# Tuning a minibinder against an SRPBCC family protein

An isoleucine on a β-strand offers both a hydrophobic side chain and an accessible backbone, with lysines and an arginine nearby. This site belongs to the target, an SRPBCC family protein from Nitrososphaerota, and the starting design is an 82-residue helical minibinder. All structures and effects on binding here are computed, reflecting a model's judgement of the interface rather than any measurement.

Target sequence: MEPKFFHSGIVKKAVIIKAPMGKIWEKISKIAELSWLVGVKKTIFKSKTKQGVDTIRKITFDDGNIIEEHIVGWKKERYFSYIATSGLPLRAYHATISLKPLSKMTCQVTWQSYLNSEEMTKKQFSEFLHFMNSFYNDSLRNLKYSLEH

Starting binder: MKLDVDEFYKKAMKDVPELVKELIEYMNSIKSLDKNEKEDVNYLLELLYGLVTKGEGSEEQLKEIIQTIADILKEGAEKDAQ

Predicted complex (target, then binder):
């Protein structure tokens, strides 16, 4: 019989993009234009704002899942961070997408999150982390492609 | 392999072709790095090589590039150890 717990974890993925930091920021700061995210059907704003702290987005995925996210940190051309309030099997989810310029034409983009799960087995949490790692990796590679081509 | 940024910076300033060769060999020994990650590392090595040979880039910038390379390789090596 597998026991159930609240699990904690970190998902962290990065990509090197051959583009200026400003071009990358222009793309990612449009937080409802998520064609680079795997499986997004549509995104709408639930807030009056479309950027910055207190912005709220609602993301509908192709599988019908809906995630609501609130922006809690924002620094132009550096990072934004957000929490998810629904749509994930998590009691807490805090994520940051950040930019590290390496040259005028090269930037590292990092997507890192801290997760605390709803009650589940260790196996279930491990499978969820694997899914999240793949989702981050594949989405970042799409972002890279869109900015380099 | 020991991934020490200060040591690598010193090696880059002394003999960047040799450092690049060493890091490529180490990268190729890591089974968990996929094609895309290897392409990222190869590009960063090219950037480092170019900056050093042209005498461009501050110590801070060069170390940041080296640290980025080291981080990718460390993450892959940790996955190999699982």
């Amino acid at each position: 019989m597998e026991p159930k717990f609240f699990h904690s974890g970190i998902v962290k993925k990065a990509v090197i993009i051959k583009a200026p930091m400003g071009k990358i920021w222009e793309k990612i700061s449009k937080i409802a234009e998520l064609s680079w995210l795997v499986g997004v059907k549509k995104t709408i704003f639930k807030s009056k704002t479309k950027q910055g702290v207190d912005t709220i987005r609602k993301i509908t995925f192709d599988d019908g899942n809906i995630i609501e996210e609130h922006i809690v940190g924002w620094k132009k051309e550096r990072y934004f961070s957000y929490i998810a309030t629904s749509g994930l099997p998590l009691r807490a989810y805090h994520a940051t997408i950040s930019l590290k310029p390496l040259s005028k034409m090269t930037c590292q983009v990092t997507w890192q999150s801290y997760l605390n799960s709803e009650e589940m087995t260790k196996k279930q949490f491990s499978e969820f982390l694997h899914f999240m790692n793949s989702f981050y990796n594949d989405s970042l590679r799409n972002l890279k492609y869109s900015l380099e081509h | 392999m020991k991934l020490d940024v200060d040591e690598f910076y010193k090696k880059a300033m002394k003999d960047v072709p040799e450092l690049v060769k060493e890091l490529i060999e180490y990268m190729n020994s890591i089974k968990s790095l996929d094609k895309n990650e290897k392409e990222d590392v190869n590009y960063l090595l090219e950037l480092l090589y170019g900056l050093v040979t042209k005498g461009e880039g501050s110590e801070e910038q060069l170390k940041e590039i080296i640290q980025t390379i080291a981080d990718i390789l460390k993450e892959g090596a940790e996955k190999d150890a699982q």

The binder's third helix lies against the target's Ile16, Lys18, Ser103, Thr106, Arg141 and Lys144, while its fourth meets Lys100 and Leu102. Every swap is made in the binder. Each variant is built on and compared with the reference, the best design so far.

## 1. Glu37→Trp and Thr68→Met

Together, Glu37→Trp and Thr68→Met are predicted to be severely damaging. Glu37 only grazes the target's Arg141, whereas Thr68 hydrogen-bonds to its Lys100 and rests against Leu102. The model cannot place the variant reliably, and neither swap can be singled out.

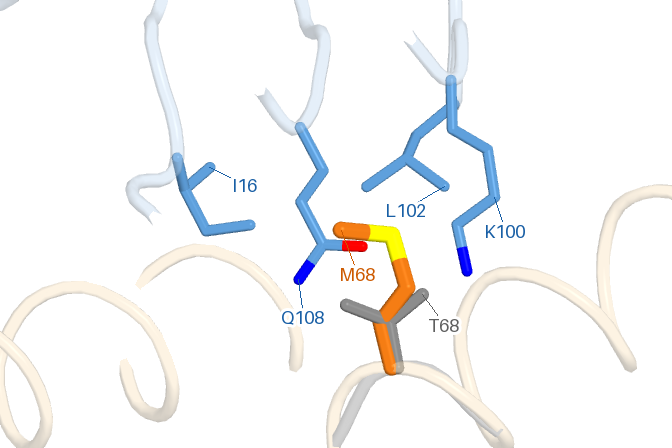
Thr68→Met, laid onto the earlier pose near Ile16, Lys100, Leu102 and Gln108, with the old side chain gray, the new one orange and target residues blue. The close-ups each come from a single predicted structure, whose polar contacts are dashed; some don't hold up in repeat predictions, and the text doesn't count them.

## 2. Thr68→Asn

Thr68→Asn ranks far worse, with no dependable binding mode. Asparagine can still hydrogen-bond but lacks threonine's methyl group and β-branching, so shape may matter more than polarity beside the target's Leu102.

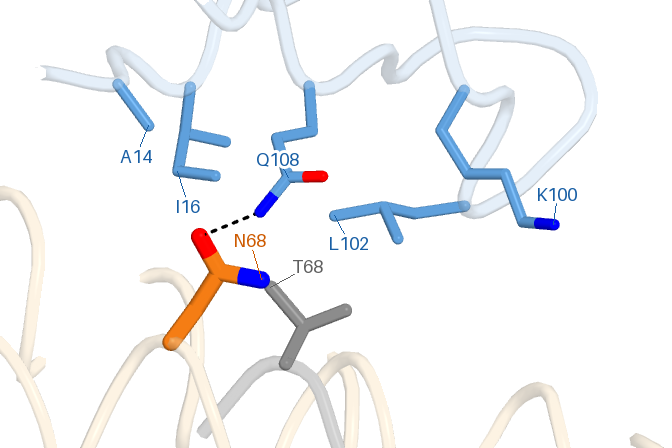
Thr68→Asn with the target's Ala14, Ile16, Lys100, Leu102 and Gln108.

## 3. Glu37→Asp

With Glu37→Asp, the binder is less likely to bind, by the model, and its placement becomes uncertain. The charge is retained, and losing a faint contact with the target's Arg141 hardly explains the result. Aspartate's lower helix propensity may contribute.

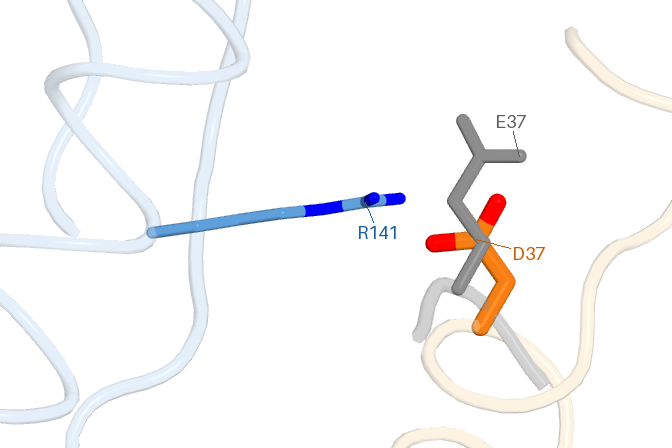
Glu37→Asp beside the target's Arg141.

## 4. Leu44→Ala and Leu47→Val

Predicted binding is much weaker with Leu44→Ala and Leu47→Val. In the reference, Leu44 covers the target's Ile16, and Leu47 sits against Ser103 and Thr106. No convincing complex emerges, probably because the smaller side chains leave gaps, though their separate effects are unknown.

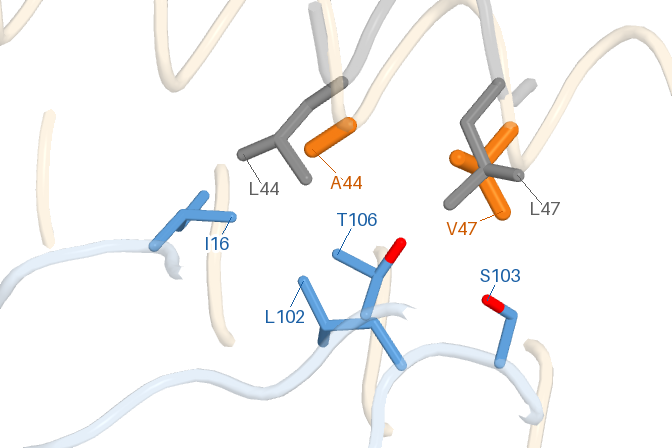
Leu44→Ala and Leu47→Val with the target's Ile16, Leu102, Ser103 and Thr106.

## 5. Tyr49→His

Tyr49→His ranks better and becomes the reference. Neither side chain makes a lasting contact with the target, and the binder's Asp40 even loses its salt bridge to the target's Arg141. The contacts do not explain this gain.

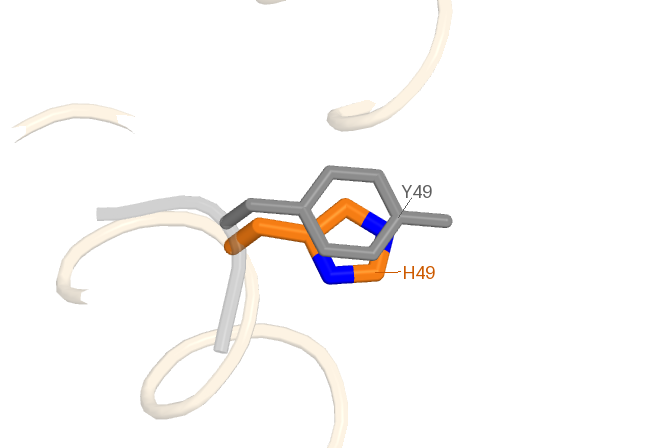
Tyr49→His, with no target residue close enough to draw.

## 6. Tyr43→Gln and Glu64→Tyr

The pair Tyr43→Gln and Glu64→Tyr underperforms badly in silico. Tyr43 lies against the target's Ile16, Lys18 and Thr106, hydrogen-bonding to the last. Glutamine keeps only the Lys18 contact and adds a hydrogen bond to Lys144. Tyr64 touches the target's Lys100 and Leu102 but gives up glutamate's salt bridge to Lys100.

Salt bridges appear from the binder's Asp40 to Arg141 and from its Glu46 to Lys18, without rescuing the variant. Either swap could be responsible.

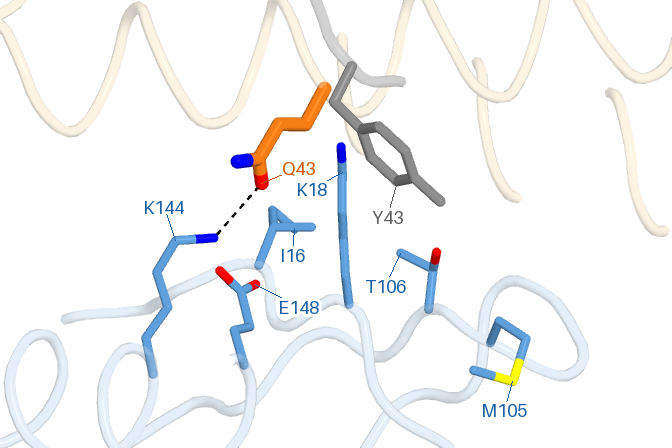
Tyr43→Gln with the target's Ile16, Lys18, Met105, Thr106, Lys144 and Glu148.

## 7. Asp40→Ile

Asp40→Ile is predicted to be highly damaging. Asp40 nestles against the target's Ile16, hydrogen-bonds to its backbone and forms a salt bridge with Lys144. An isoleucine side chain can supply neither polar interaction, which may be why the model finds no settled arrangement.

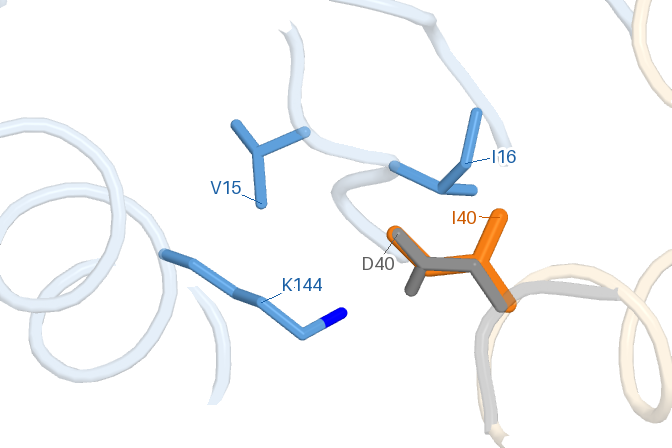
Asp40→Ile, laid onto the earlier pose near the target's Val15, Ile16 and Lys144.

## 8. Asp40→Trp and Glu64→Tyr

Combining Asp40→Trp with Glu64→Tyr ranks far worse and leaves the docking unresolved. The swaps remove the carboxylates that pair with the target's Lys144 and Lys100, including the one that reaches Ile16's backbone. Lost charge and added bulk are both plausible causes.

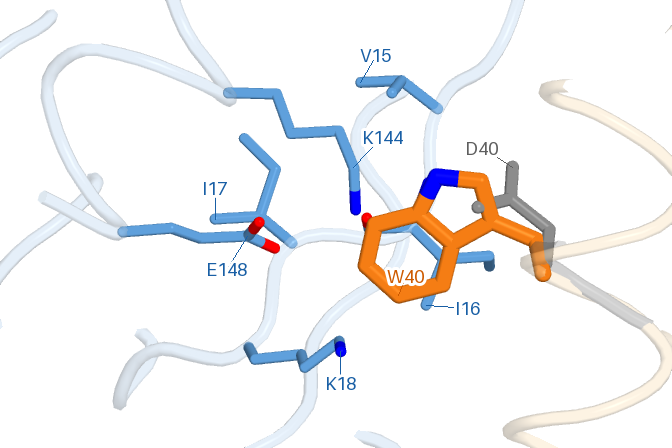
Asp40→Trp, laid onto the earlier pose near the target's Val15, Ile16, Ile17, Lys18, Lys144 and Glu148.

## 9. Gln61→Ile

Gln61→Ile makes the design much less likely to bind, by the model. Glutamine's hydrogen bond to the backbone of the target's Leu102 disappears, and the binder moves, bringing Ile61 against the target's Arg91, Ala92 and Asn116. Asp40 loses its hold on the target's Ile16, and Glu64 its salt bridge to Lys100. The backbone bond may therefore help position the whole binder.

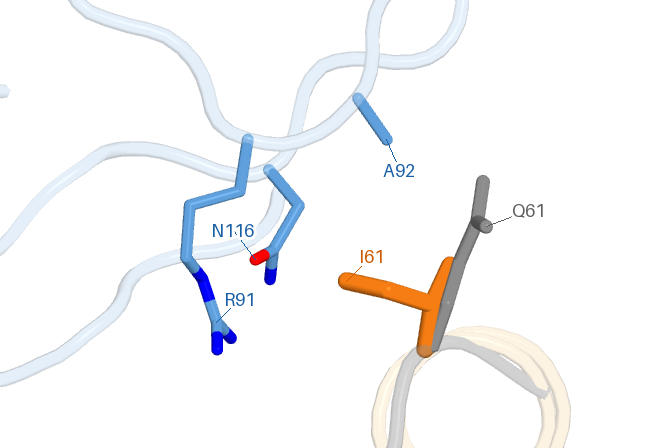
Gln61→Ile, with the old binder laid onto the new pose near the target's Arg91, Ala92 and Asn116.

## 10. Tyr43→Asp

Predicted binding is much stronger with Tyr43→Asp, which becomes the reference. Aspartate gives up the tyrosine's contacts with the target's Ile16 and Thr106 but forms salt bridges with Lys18 and Lys144. The binder's Glu39 also pairs with the target's Arg141 and touches Lys144, while Asn36 gains a backbone hydrogen bond with Arg141.

This basic patch seems to reward negative charge over aromatic surface, even with the target's like-charged Glu148 close by.

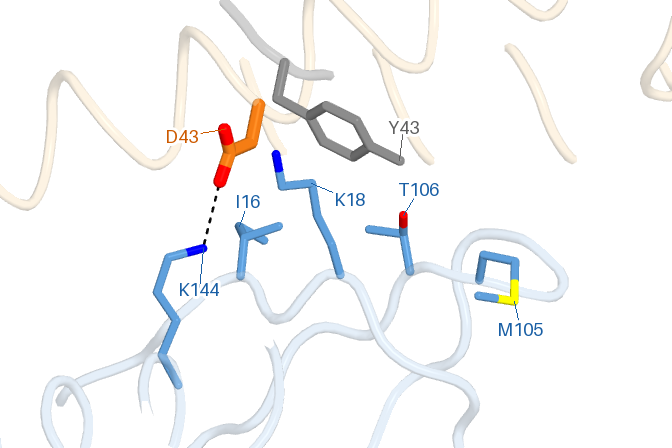
Tyr43→Asp with the target's Ile16, Lys18, Met105, Thr106 and Lys144.

## 11. Glu64→Tyr

On its own, Glu64→Tyr ranks far worse. Tyrosine keeps the contacts with the target's Lys100 and Leu102 and adds a hydrogen bond to Gln108, but the Lys100 salt bridge is gone. The binder's Leu47 also trades the target's Ser103 for Leu102. The charge pair appears more valuable than the new bond, and its loss may have hurt variants 6 and 8 too.

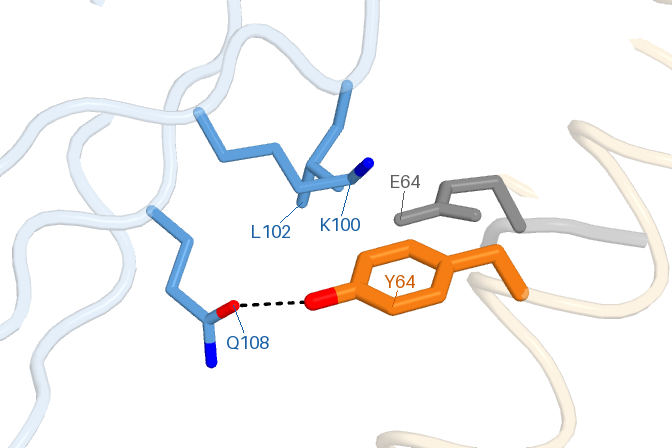
Glu64→Tyr with the target's Lys100, Leu102 and Gln108.

## 12. Leu47→Trp

Leu47→Trp sharply underperforms in silico, yielding no trustworthy complex. Leucine fits against the target's Ser103 and Thr106, where an indole ring may be too large. Together with variant 4, this hints at a narrow size preference.

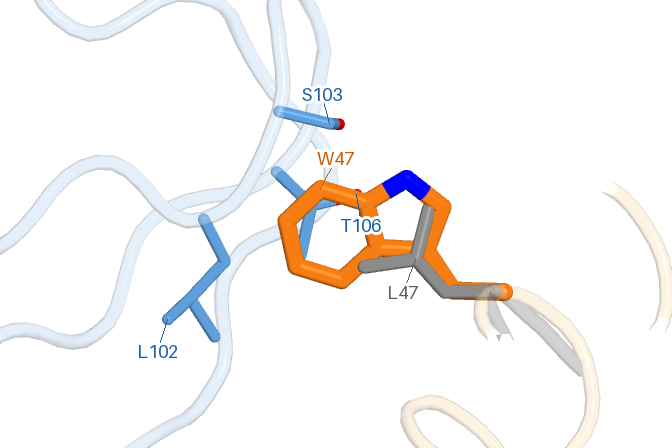
Leu47→Trp, laid onto the earlier pose near the target's Leu102, Ser103 and Thr106.

## 13. Gln61→Tyr

The model rates Gln61→Tyr as far less likely to bind and cannot dock it with certainty. Tyrosine can hydrogen-bond, but its long, rigid side chain probably cannot reproduce glutamine's approach to the backbone of the target's Leu102.

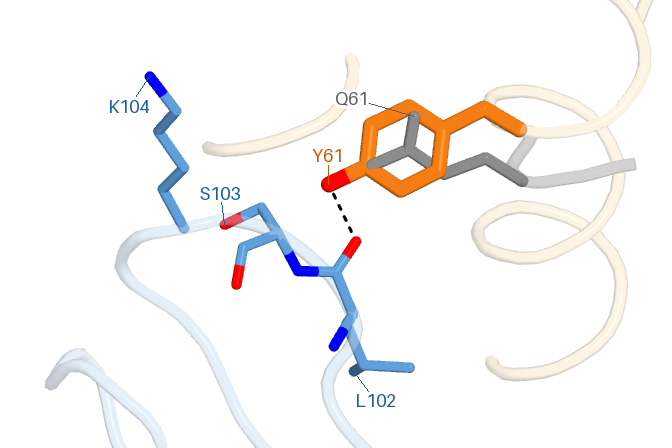
Gln61→Tyr with the target's Leu102, Ser103 and Lys104.

## 14. Thr68→Gly

Thr68→Gly is predicted to be damaging. The hydrogen bond to the target's Lys100 vanishes, and glycine makes no persistent contact in its place, although the binder's Asp43 now touches the target's Ile16. Glycine probably leaves a gap and may loosen the helix.

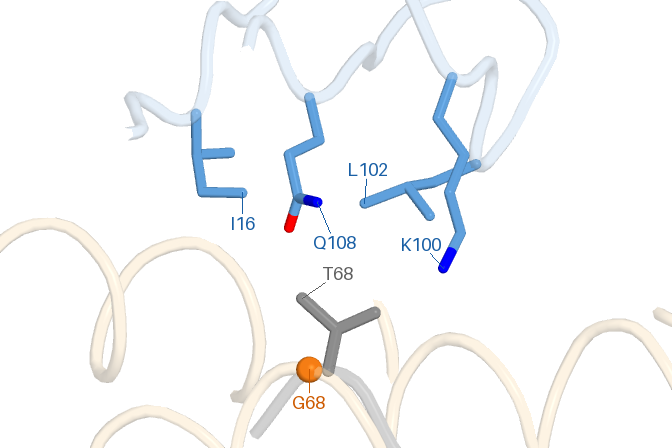
Thr68→Gly with the target's Ile16, Lys100, Leu102 and Gln108.

## 15. Gln61→Val

Gln61→Val ranks far worse. Valine merely brushes the target's Leu102, and its side chain cannot hydrogen-bond to that backbone. As with isoleucine and tyrosine, the loss of glutamine's well-placed amide is the likely cause.

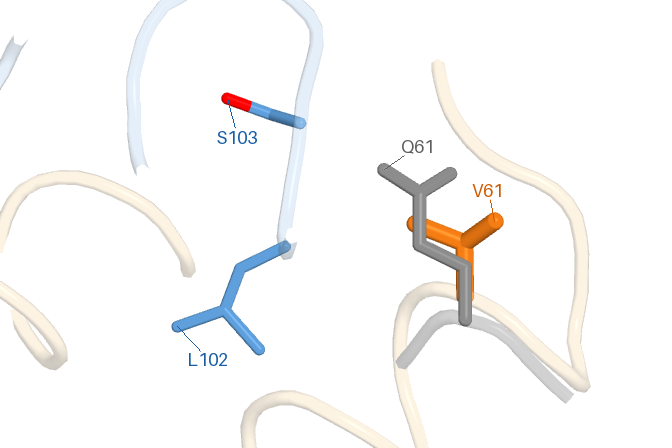
Gln61→Val with the target's Leu102 and Ser103.

## 16. Lys35→Asp and Thr68→Ile

The variant with Lys35→Asp and Thr68→Ile outperforms the reference in silico, and both swaps carry forward. Position 35 has no stable target contact before or after. Ile68 exchanges threonine's hydrogen bond to the target's Lys100 for close contact with Leu102 and Gln108.

Isoleucine keeps the β-branching that methionine, asparagine and glycine lack, which may suit this spot. However, Asp35 makes the binder more negative opposite a basic site, so neither swap can take sole credit.

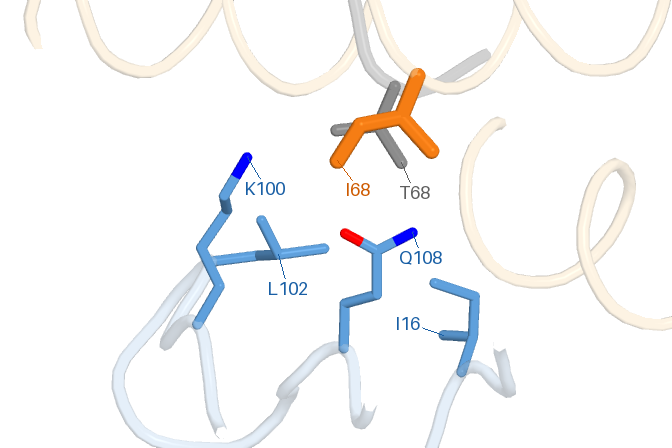
Thr68→Ile with the target's Ile16, Lys100, Leu102 and Gln108.

## 17. Leu33→Ile

Leu33→Ile is predicted to be tolerated, ranking about level with the reference, and is not carried forward. Neither residue engages the target consistently from this loop, which fits the neutral result.

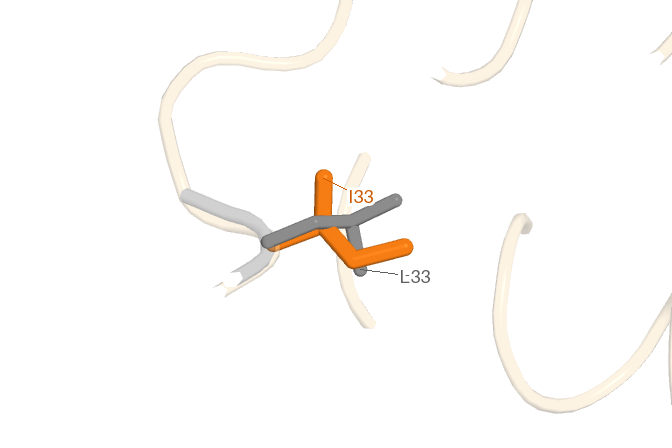
Leu33→Ile, with no target residue near enough to show.

## The resulting design

Variant 16 is the best overall, carrying Lys35→Asp, Tyr43→Asp, Tyr49→His and Thr68→Ile. It ranks far better than the start, and its interface is predicted with confidence.

Final binder: MKLDVDEFYKKAMKDVPELVKELIEYMNSIKSLDDNEKEDVNDLLELLHGLVTKGEGSEEQLKEIIQIIADILKEGAEKDAQ

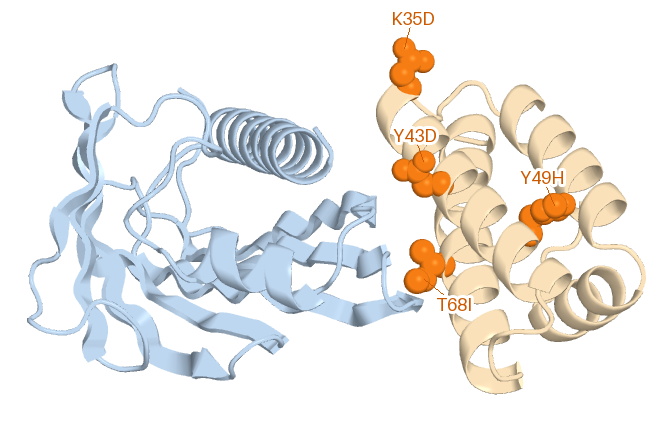
The final complex, with the target pale blue, the binder pale orange and side chains that differ from the start shown as orange spheres.

## What this target wants

The predictions favor an acidic face on the binder's third helix. In the final model, Glu39 and Asp40 pair with the target's Arg141, Asp43 with Lys18 and Lys144, and Glu46 with Lys18. Asp40 also hydrogen-bonds to the backbone of the target's Ile16. Beside these charges, leucine-sized side chains are favored: Leu44 against the target's Ile16, and Leu47 against Leu102, Ser103 and Thr106.

On the fourth helix, the predictions favor glutamine at 61 for the target's Leu102 backbone, glutamate at 64 for Lys100 and, more tentatively, a β-branched residue such as isoleucine at 68 for Leu102 and Gln108.

They argue against hydrophobic or aromatic replacements at binder positions 40, 61 and 64, shrinking both leucines, tryptophan at 47, aspartate at 37, and asparagine or glycine at 68.